User: The target is a DUF2218 domain-containing protein from Alphaproteobacteria.

Target sequence: MAEPVSTTVTIATEHGSRYLQQLAKHWAHKFATEFDPTHASIVNDEGKGVELDASASQLSIRAFAADAETLAPWRQVVEDHIARFAFREELTFDWTA

Starting nanobody, numbered sequentially: QVQLVESGGGSVQAGGSLRLSCAASGQTYSIFFMGWFRQAPGKEREGVAALDLFNGGPYYADSVKGRFTVSLDNAKNTVYLQMNSLKPEDTALYYCAADTTGGRVRELSLGYTYWGQGTQVTVSA

In silico complex, binder last:
Amino acid sequence: MAEPVSTTVTIATEHGSRYLQQLAKHWAHKFATEFDPTHASIVNDEGKGVELDASASQLSIRAFAADAETLAPWRQVVEDHIARFAFREELTFDWTA
Amino acid sequence: QVQLVESGGGSVQAGGSLRLSCAASGQTYSIFFMGWFRQAPGKEREGVAALDLFNGGPYYADSVKGRFTVSLDNAKNTVYLQMNSLKPEDTALYYCAADTTGGRVRELSLGYTYWGQGTQVTVSA
Repeated sequence: MAEPVSTTVTIATEHGSRYLQQLAKHWAHKFATEFDPTHASIVNDEGKGVELDASASQLSIRAFAADAETLAPWRQVVEDHIARFAFREELTFDWTA
Repeated sequence: QVQLVESGGGSVQAGGSLRLSCAASGQTYSIFFMGWFRQAPGKEREGVAALDLFNGGPYYADSVKGRFTVSLDNAKNTVYLQMNSLKPEDTALYYCAADTTGGRVRELSLGYTYWGQGTQVTVSA
């Protein structure tokens, strides 16, 4: 079994709680989702998913997948969706390994 | 990637109704918009109806407003086009399309990323 891989980013925003809840609701029919105002867990049966944590000033995002080849396009999907919800502000995604 | 399969086309007399279905499969979590387009012989393809999967309102071409309704069954990854009060000028090949560009292609724009094969609708006078 290949070990899962992940990448993270922490974004300065006052709206992280809104974005994580919007994302979890948006994907509720596609992933197993669980969320509250400060945390969301979104994962499928292939080990692809994302964990989000919000404070008053930050949104932390950890994207994960079964391997690096799968993670790269998945991370971009996560970024694009958060950016779509954040249409009133510009976010910079400096993902780490 | 995303695959789209249309069904529900057929022949009907003017004034009748048809319901088209478009089942999406593959990476459906990447879809931002789903829409219906049509092309009659000798004419350019045109947008008919679309849904913003981010809870945006439905979008309709002026020629079908009040007669057509687009809707989504998210659990089945299927978008529907209910076509009522059909007219001979609605005769066309109807295509389902999906946008995965992050919302840069939206509403009734023709630049959608993925397209179905089309289903024929023929409306007799």

Reply: Every structure and binding effect here is a model's prediction, with no experiment behind it.

User: Tell me whether S to Y at binder position 30 affects binding.

Reply: It seems to: predicted binding weakens greatly. S30 in CDR1 grazes target V77 and H81, whereas the variant has no reliable binding pose. Tyrosine may be too bulky here.

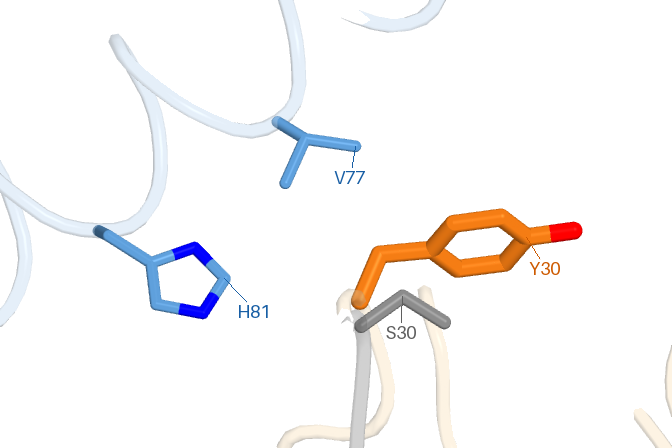
S to Y at position 30 near target V77 and H81, with the old side chain gray, the new orange and target residues blue. Each close-up shows one of several predicted models, with close polar atoms joined by dashes; only those that persist from model to model count as bonds in the text.

User: Is Y to F at position 29, with F to N at 54, expected to enhance or reduce affinity?

Reply: Expected to reduce it sharply. Y29 hydrogen-bonds to target K48 and nestles against W27, K30, F31, W74 and V77. F54 in CDR2 lies against target H26, H81, R84 and F85. The variant cannot be placed confidently; losing either the hydroxyl or the hydrophobic ring could be responsible.

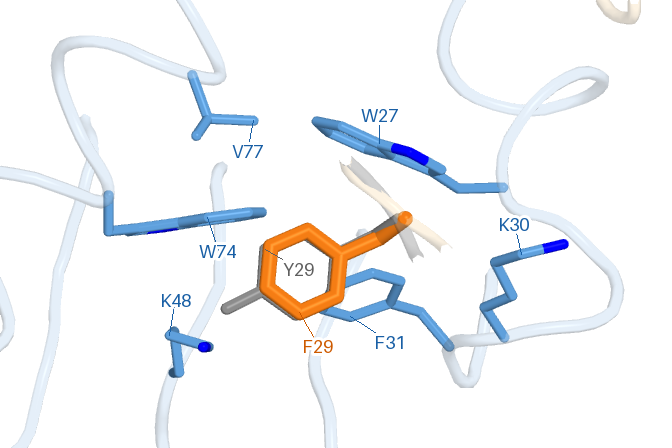
Y to F at position 29, among target W27, K30, F31, K48, W74 and V77.

User: Would T to A at position 28 be a gain or a loss?

Reply: A predicted loss. T28 rests against target K30, which alanine hardly reaches, so threonine's extra bulk probably provides useful contact.

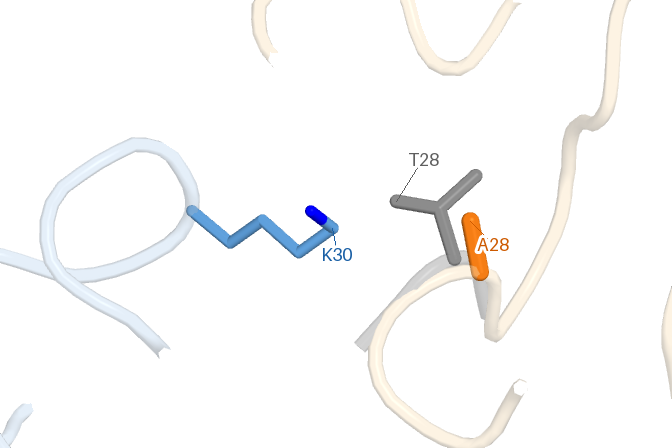
T to A at position 28, beside target K30.

User: Are Y to F at 29, D to N at 52 and D to T at 99 likely to make the binder stickier?

Reply: No, likely far less sticky, with no dependable pose. The replacements remove Y29's hydroxyl and the charge behind D52's salt bridge to target R84; D99 in CDR3 has no steady target contact. Their effects cannot be separated.

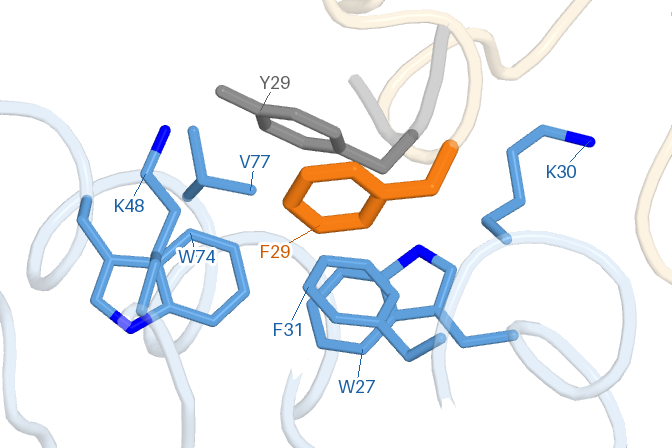
Y to F at position 29, overlaid on the parent's pose near target W27, K30, F31, K48, W74 and V77.

User: Might the variant with F to L at position 54 bind more poorly?

Reply: No; it should bind better, and becomes the parent sequence. Leucine keeps phenylalanine's contacts with target H26, H81, R84 and F85, although binder Y29 loses its packing against target K30. A smaller, flexible hydrophobic side chain may fit more comfortably.

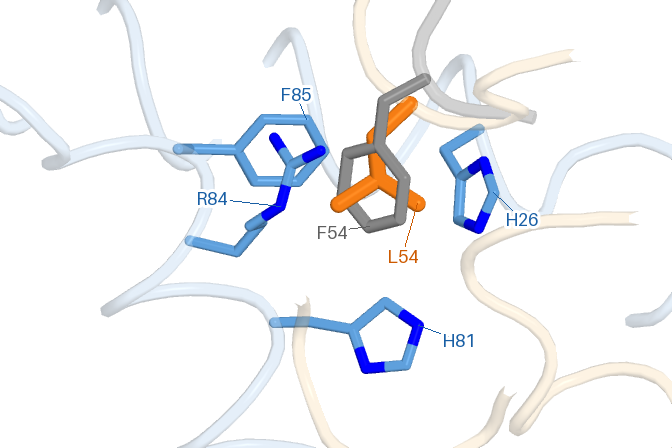
F to L at position 54, among target H26, H81, R84 and F85.

User: Tell me whether F to Y at 33, with G to S at 102, affects binding.

Reply: It seems to: predicted binding weakens. Tyrosine loses most of F33's contact with target R84, while position 102 goes from brushing R84 to resting on target D80. Looser packing around R84 may be the cost, though neither replacement is isolated.

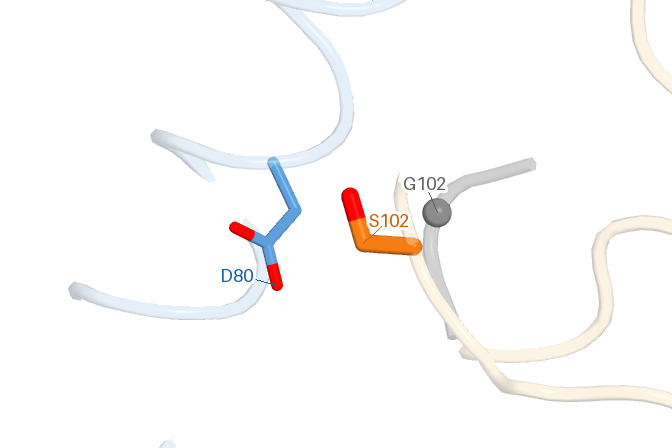
G to S at position 102, beside target D80.

User: Is S to H at position 30 expected to enhance or reduce affinity?

Reply: Expected to reduce it. Histidine presses against target V77, which serine only skims. Like tyrosine, its rigid ring may suit this spot poorly despite the added contact.

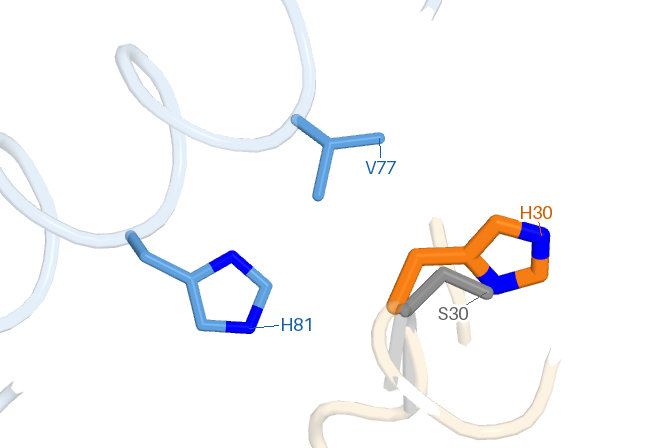
S to H at position 30, near target V77 and H81.

User: Would N to T at 55, with V to G at 105, be a gain or a loss?

Reply: A predicted gain, and both enter the parent sequence. N55 lightly touches target Q22, R84 and F85; threonine brushes only R84. Neither residue at 105 contacts the target steadily, and binder R104 now approaches the likewise positive target R84. These contacts don't explain the improvement.

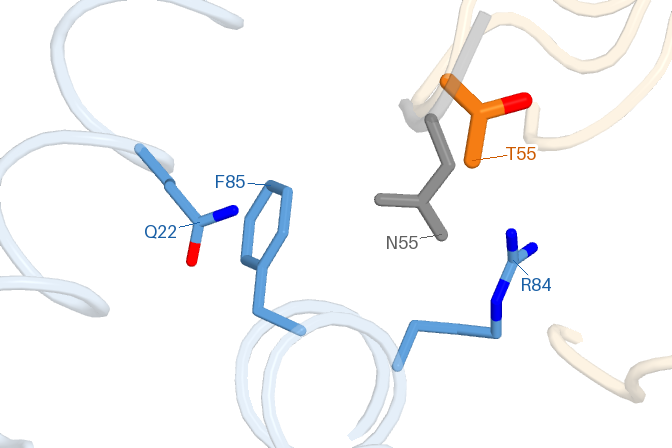
N to T at position 55, near target Q22, R84 and F85.

User: Is L to A at position 54 likely to make the binder stickier?

Reply: No, likely much less sticky. Alanine loses target H81 and scarcely reaches H26, R84 and F85. A methyl group probably leaves empty the space leucine fills.

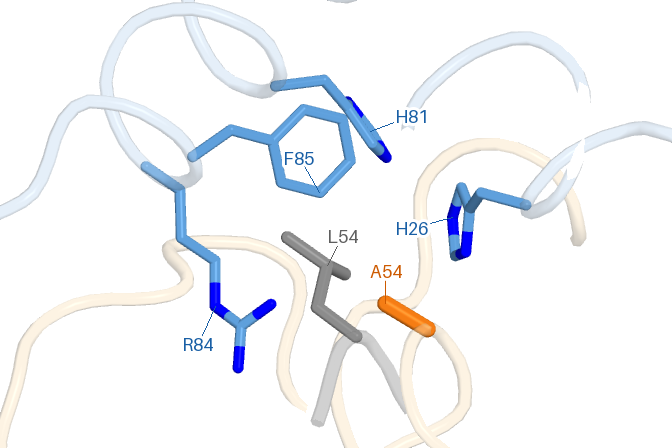
L to A at position 54, among target H26, H81, R84 and F85.

User: Might G to Q at position 102 give poorer binding?

Reply: No; binding should be similar, and the parent sequence stays. Glutamine trades glycine's faint contact with target R84 for packing on D80, and binder R104 withdraws from R84, with no apparent net benefit.

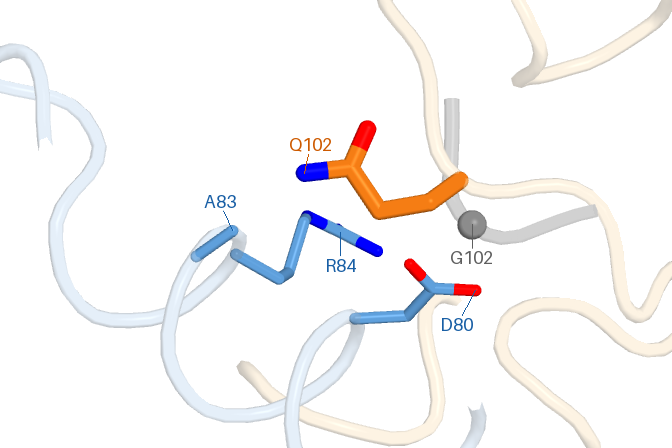
G to Q at position 102, near target D80, A83 and R84.

User: Tell me whether L to F at position 54 affects binding.

Reply: It seems to: predicted binding weakens markedly. Phenylalanine meets the same target residues as leucine, and binder Y29 regains target K30. The preference for leucine again suggests that shape matters more than the number of contacts.

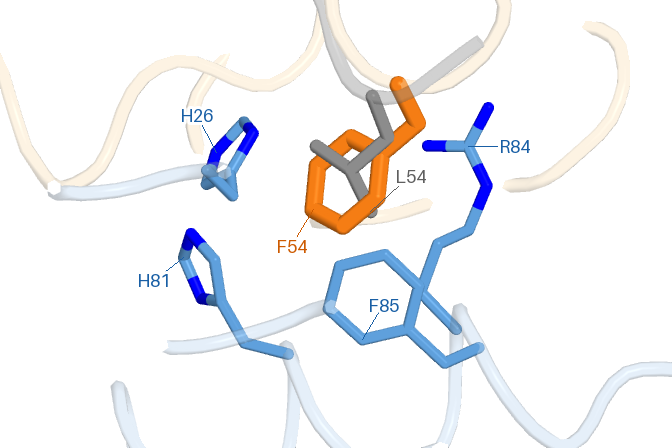
L to F at position 54, among target H26, H81, R84 and F85.

User: Is S to L at position 30 expected to enhance or reduce affinity?

Reply: Expected to do neither, so serine stays. Leucine packs against target V77, as histidine does, but without the penalty. The position may therefore object to rings more than to added size.

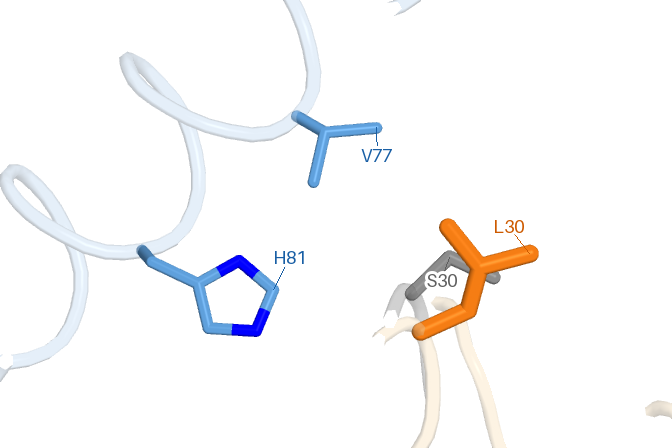
S to L at position 30, near target V77 and H81.

User: Would D to S at 99, G to S at 102 and G to K at 103 be a gain or a loss?

Reply: A predicted gain; all three join the parent sequence. Where G102 only grazes target R84, S102 packs against it and forms a backbone hydrogen bond. S99 and K103 have no steady target contact. The new bond plausibly helps, but S102 lacks it when paired with Y33 earlier, so the surrounding loop may matter.

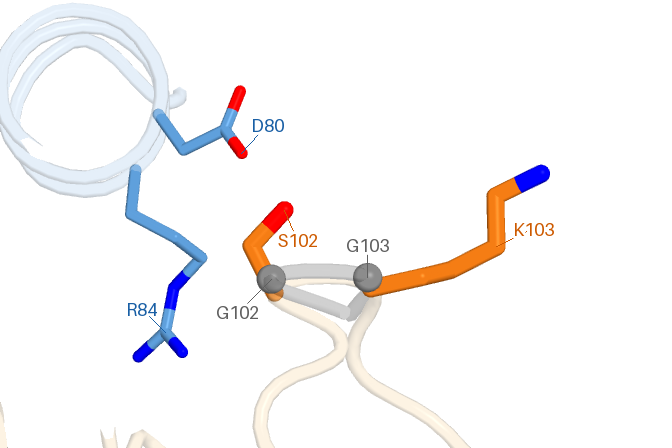
G to S at position 102 and G to K at 103, near target D80 and R84.

User: Are L to F at 54, T to V at 100 and K to G at 103 likely to make the binder stickier?

Reply: No, likely far less sticky. Position 54 keeps its partners, and 100 and 103 remain without steady target contact, but binder S102 loses its hydrogen bond to target R84. Phenylalanine is unfavorable alone, so it probably contributes.

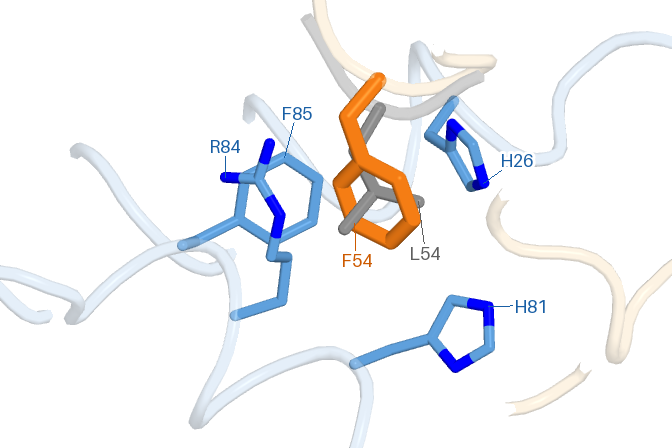
L to F at position 54, among target H26, H81, R84 and F85.

User: Might F to Q at 33, with R to W at 104, give poorer binding?

Reply: Yes, poorer binding is expected. Q33 loses F33's light touch on target R84, and W104 only skims R84 where arginine packs against it. Binder S102 also leaves R84 for target D80, losing its hydrogen bond. Relieving the like-charge pairing apparently fails to compensate.

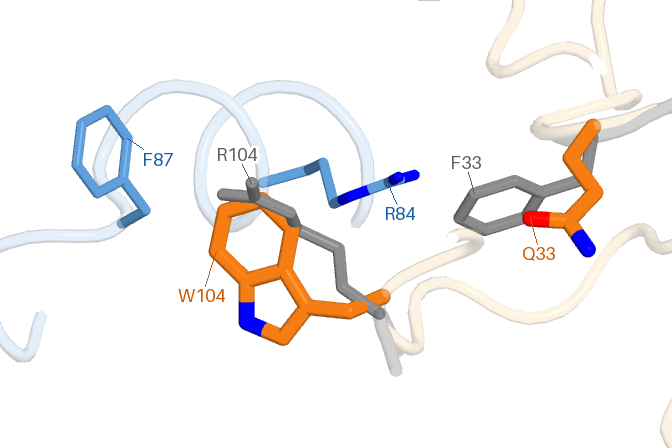
R to W at position 104 and F to Q at 33, near target R84 and F87.

User: Tell me whether F to W at position 32 affects binding.

Reply: It seems to: predicted binding drops steeply. Tryptophan keeps F32's contacts with target D80, H81 and R84, but binder Y29 and S102 lose backbone hydrogen bonds to H81 and R84 respectively, and binder L54 loses H81. The larger ring probably pushes its neighbors out of place.

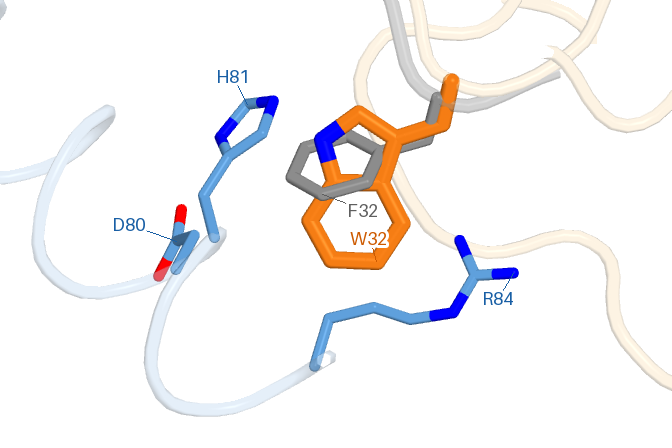
F to W at position 32, against target D80, H81 and R84.

User: Is Y to Q at 29, with F to Y at 32, expected to enhance or reduce affinity?

Reply: Expected to reduce it greatly. Q29 keeps the backbone hydrogen bonds to target W27 and H81 but loses the K48 bond and W74 packing. Y32 gains a hydrogen bond to target H81 yet gives up D80 and R84. Either loss could matter.

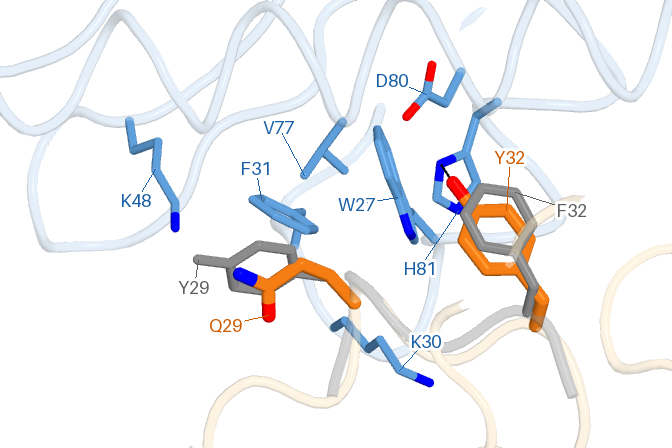
Y to Q at position 29 and F to Y at 32, near target W27, K30, F31, K48, V77, D80 and H81.

User: Would T to W at 28, L to Y at 53 and L to T at 54 be a gain or a loss?

Reply: A large predicted loss, with no trustworthy pose. In the parent sequence, T28 brushes target K30, L53 makes a backbone hydrogen bond to target H26, and L54 packs alongside. Shrinking 54 is suspect, given the alanine result, but the bulky newcomers could also interfere.

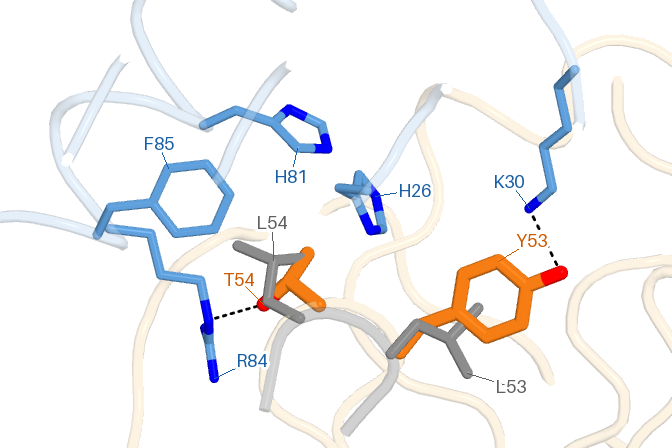
L to T at position 54 and L to Y at 53, near target H26, K30, H81, R84 and F85.

User: Which design is best overall, and what does this target want?

Reply: The design carrying L54, T55, S99, S102, K103 and G105 is predicted to bind far better than the start, with a confidently modelled interface.

Its sequence: QVQLVESGGGSVQAGGSLRLSCAASGQTYSIFFMGWFRQAPGKEREGVAALDLLTGGPYYADSVKGRFTVSLDNAKNTVYLQMNSLKPEDTALYYCAASTTSKRGRELSLGYTYWGQGTQVTVSA

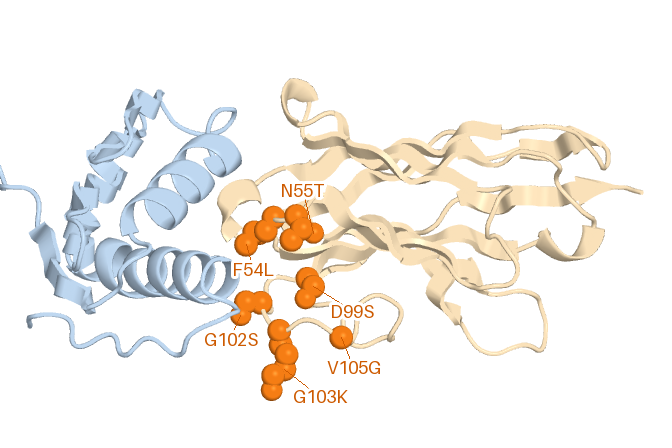
The final complex, with the target pale blue, the binder pale orange and changed side chains as orange spheres.

The predictions favor a medium-sized aliphatic residue at binder position 54, with leucine filling the space by target H26, H81, R84 and F85, and phenylalanine at 32 against target D80, H81 and R84. Binder Y29 offers a ring to target W27, F31 and W74 and a hydroxyl to K48, though it is never replaced alone.

Target R84 also takes a salt bridge from acidic binder D52, a backbone hydrogen bond from S102 and packing from R104. Binder L53's backbone holds target H26, while framework N74 and N77 hydrogen-bond to target K30.

The predictions argue against alanine or phenylalanine at 54, tryptophan at 32, tyrosine or histidine at 30, and alanine at 28. Added bulk brings no predicted benefit when it merely adds contact, and can be costly where it disturbs the bonds to target H81 and R84.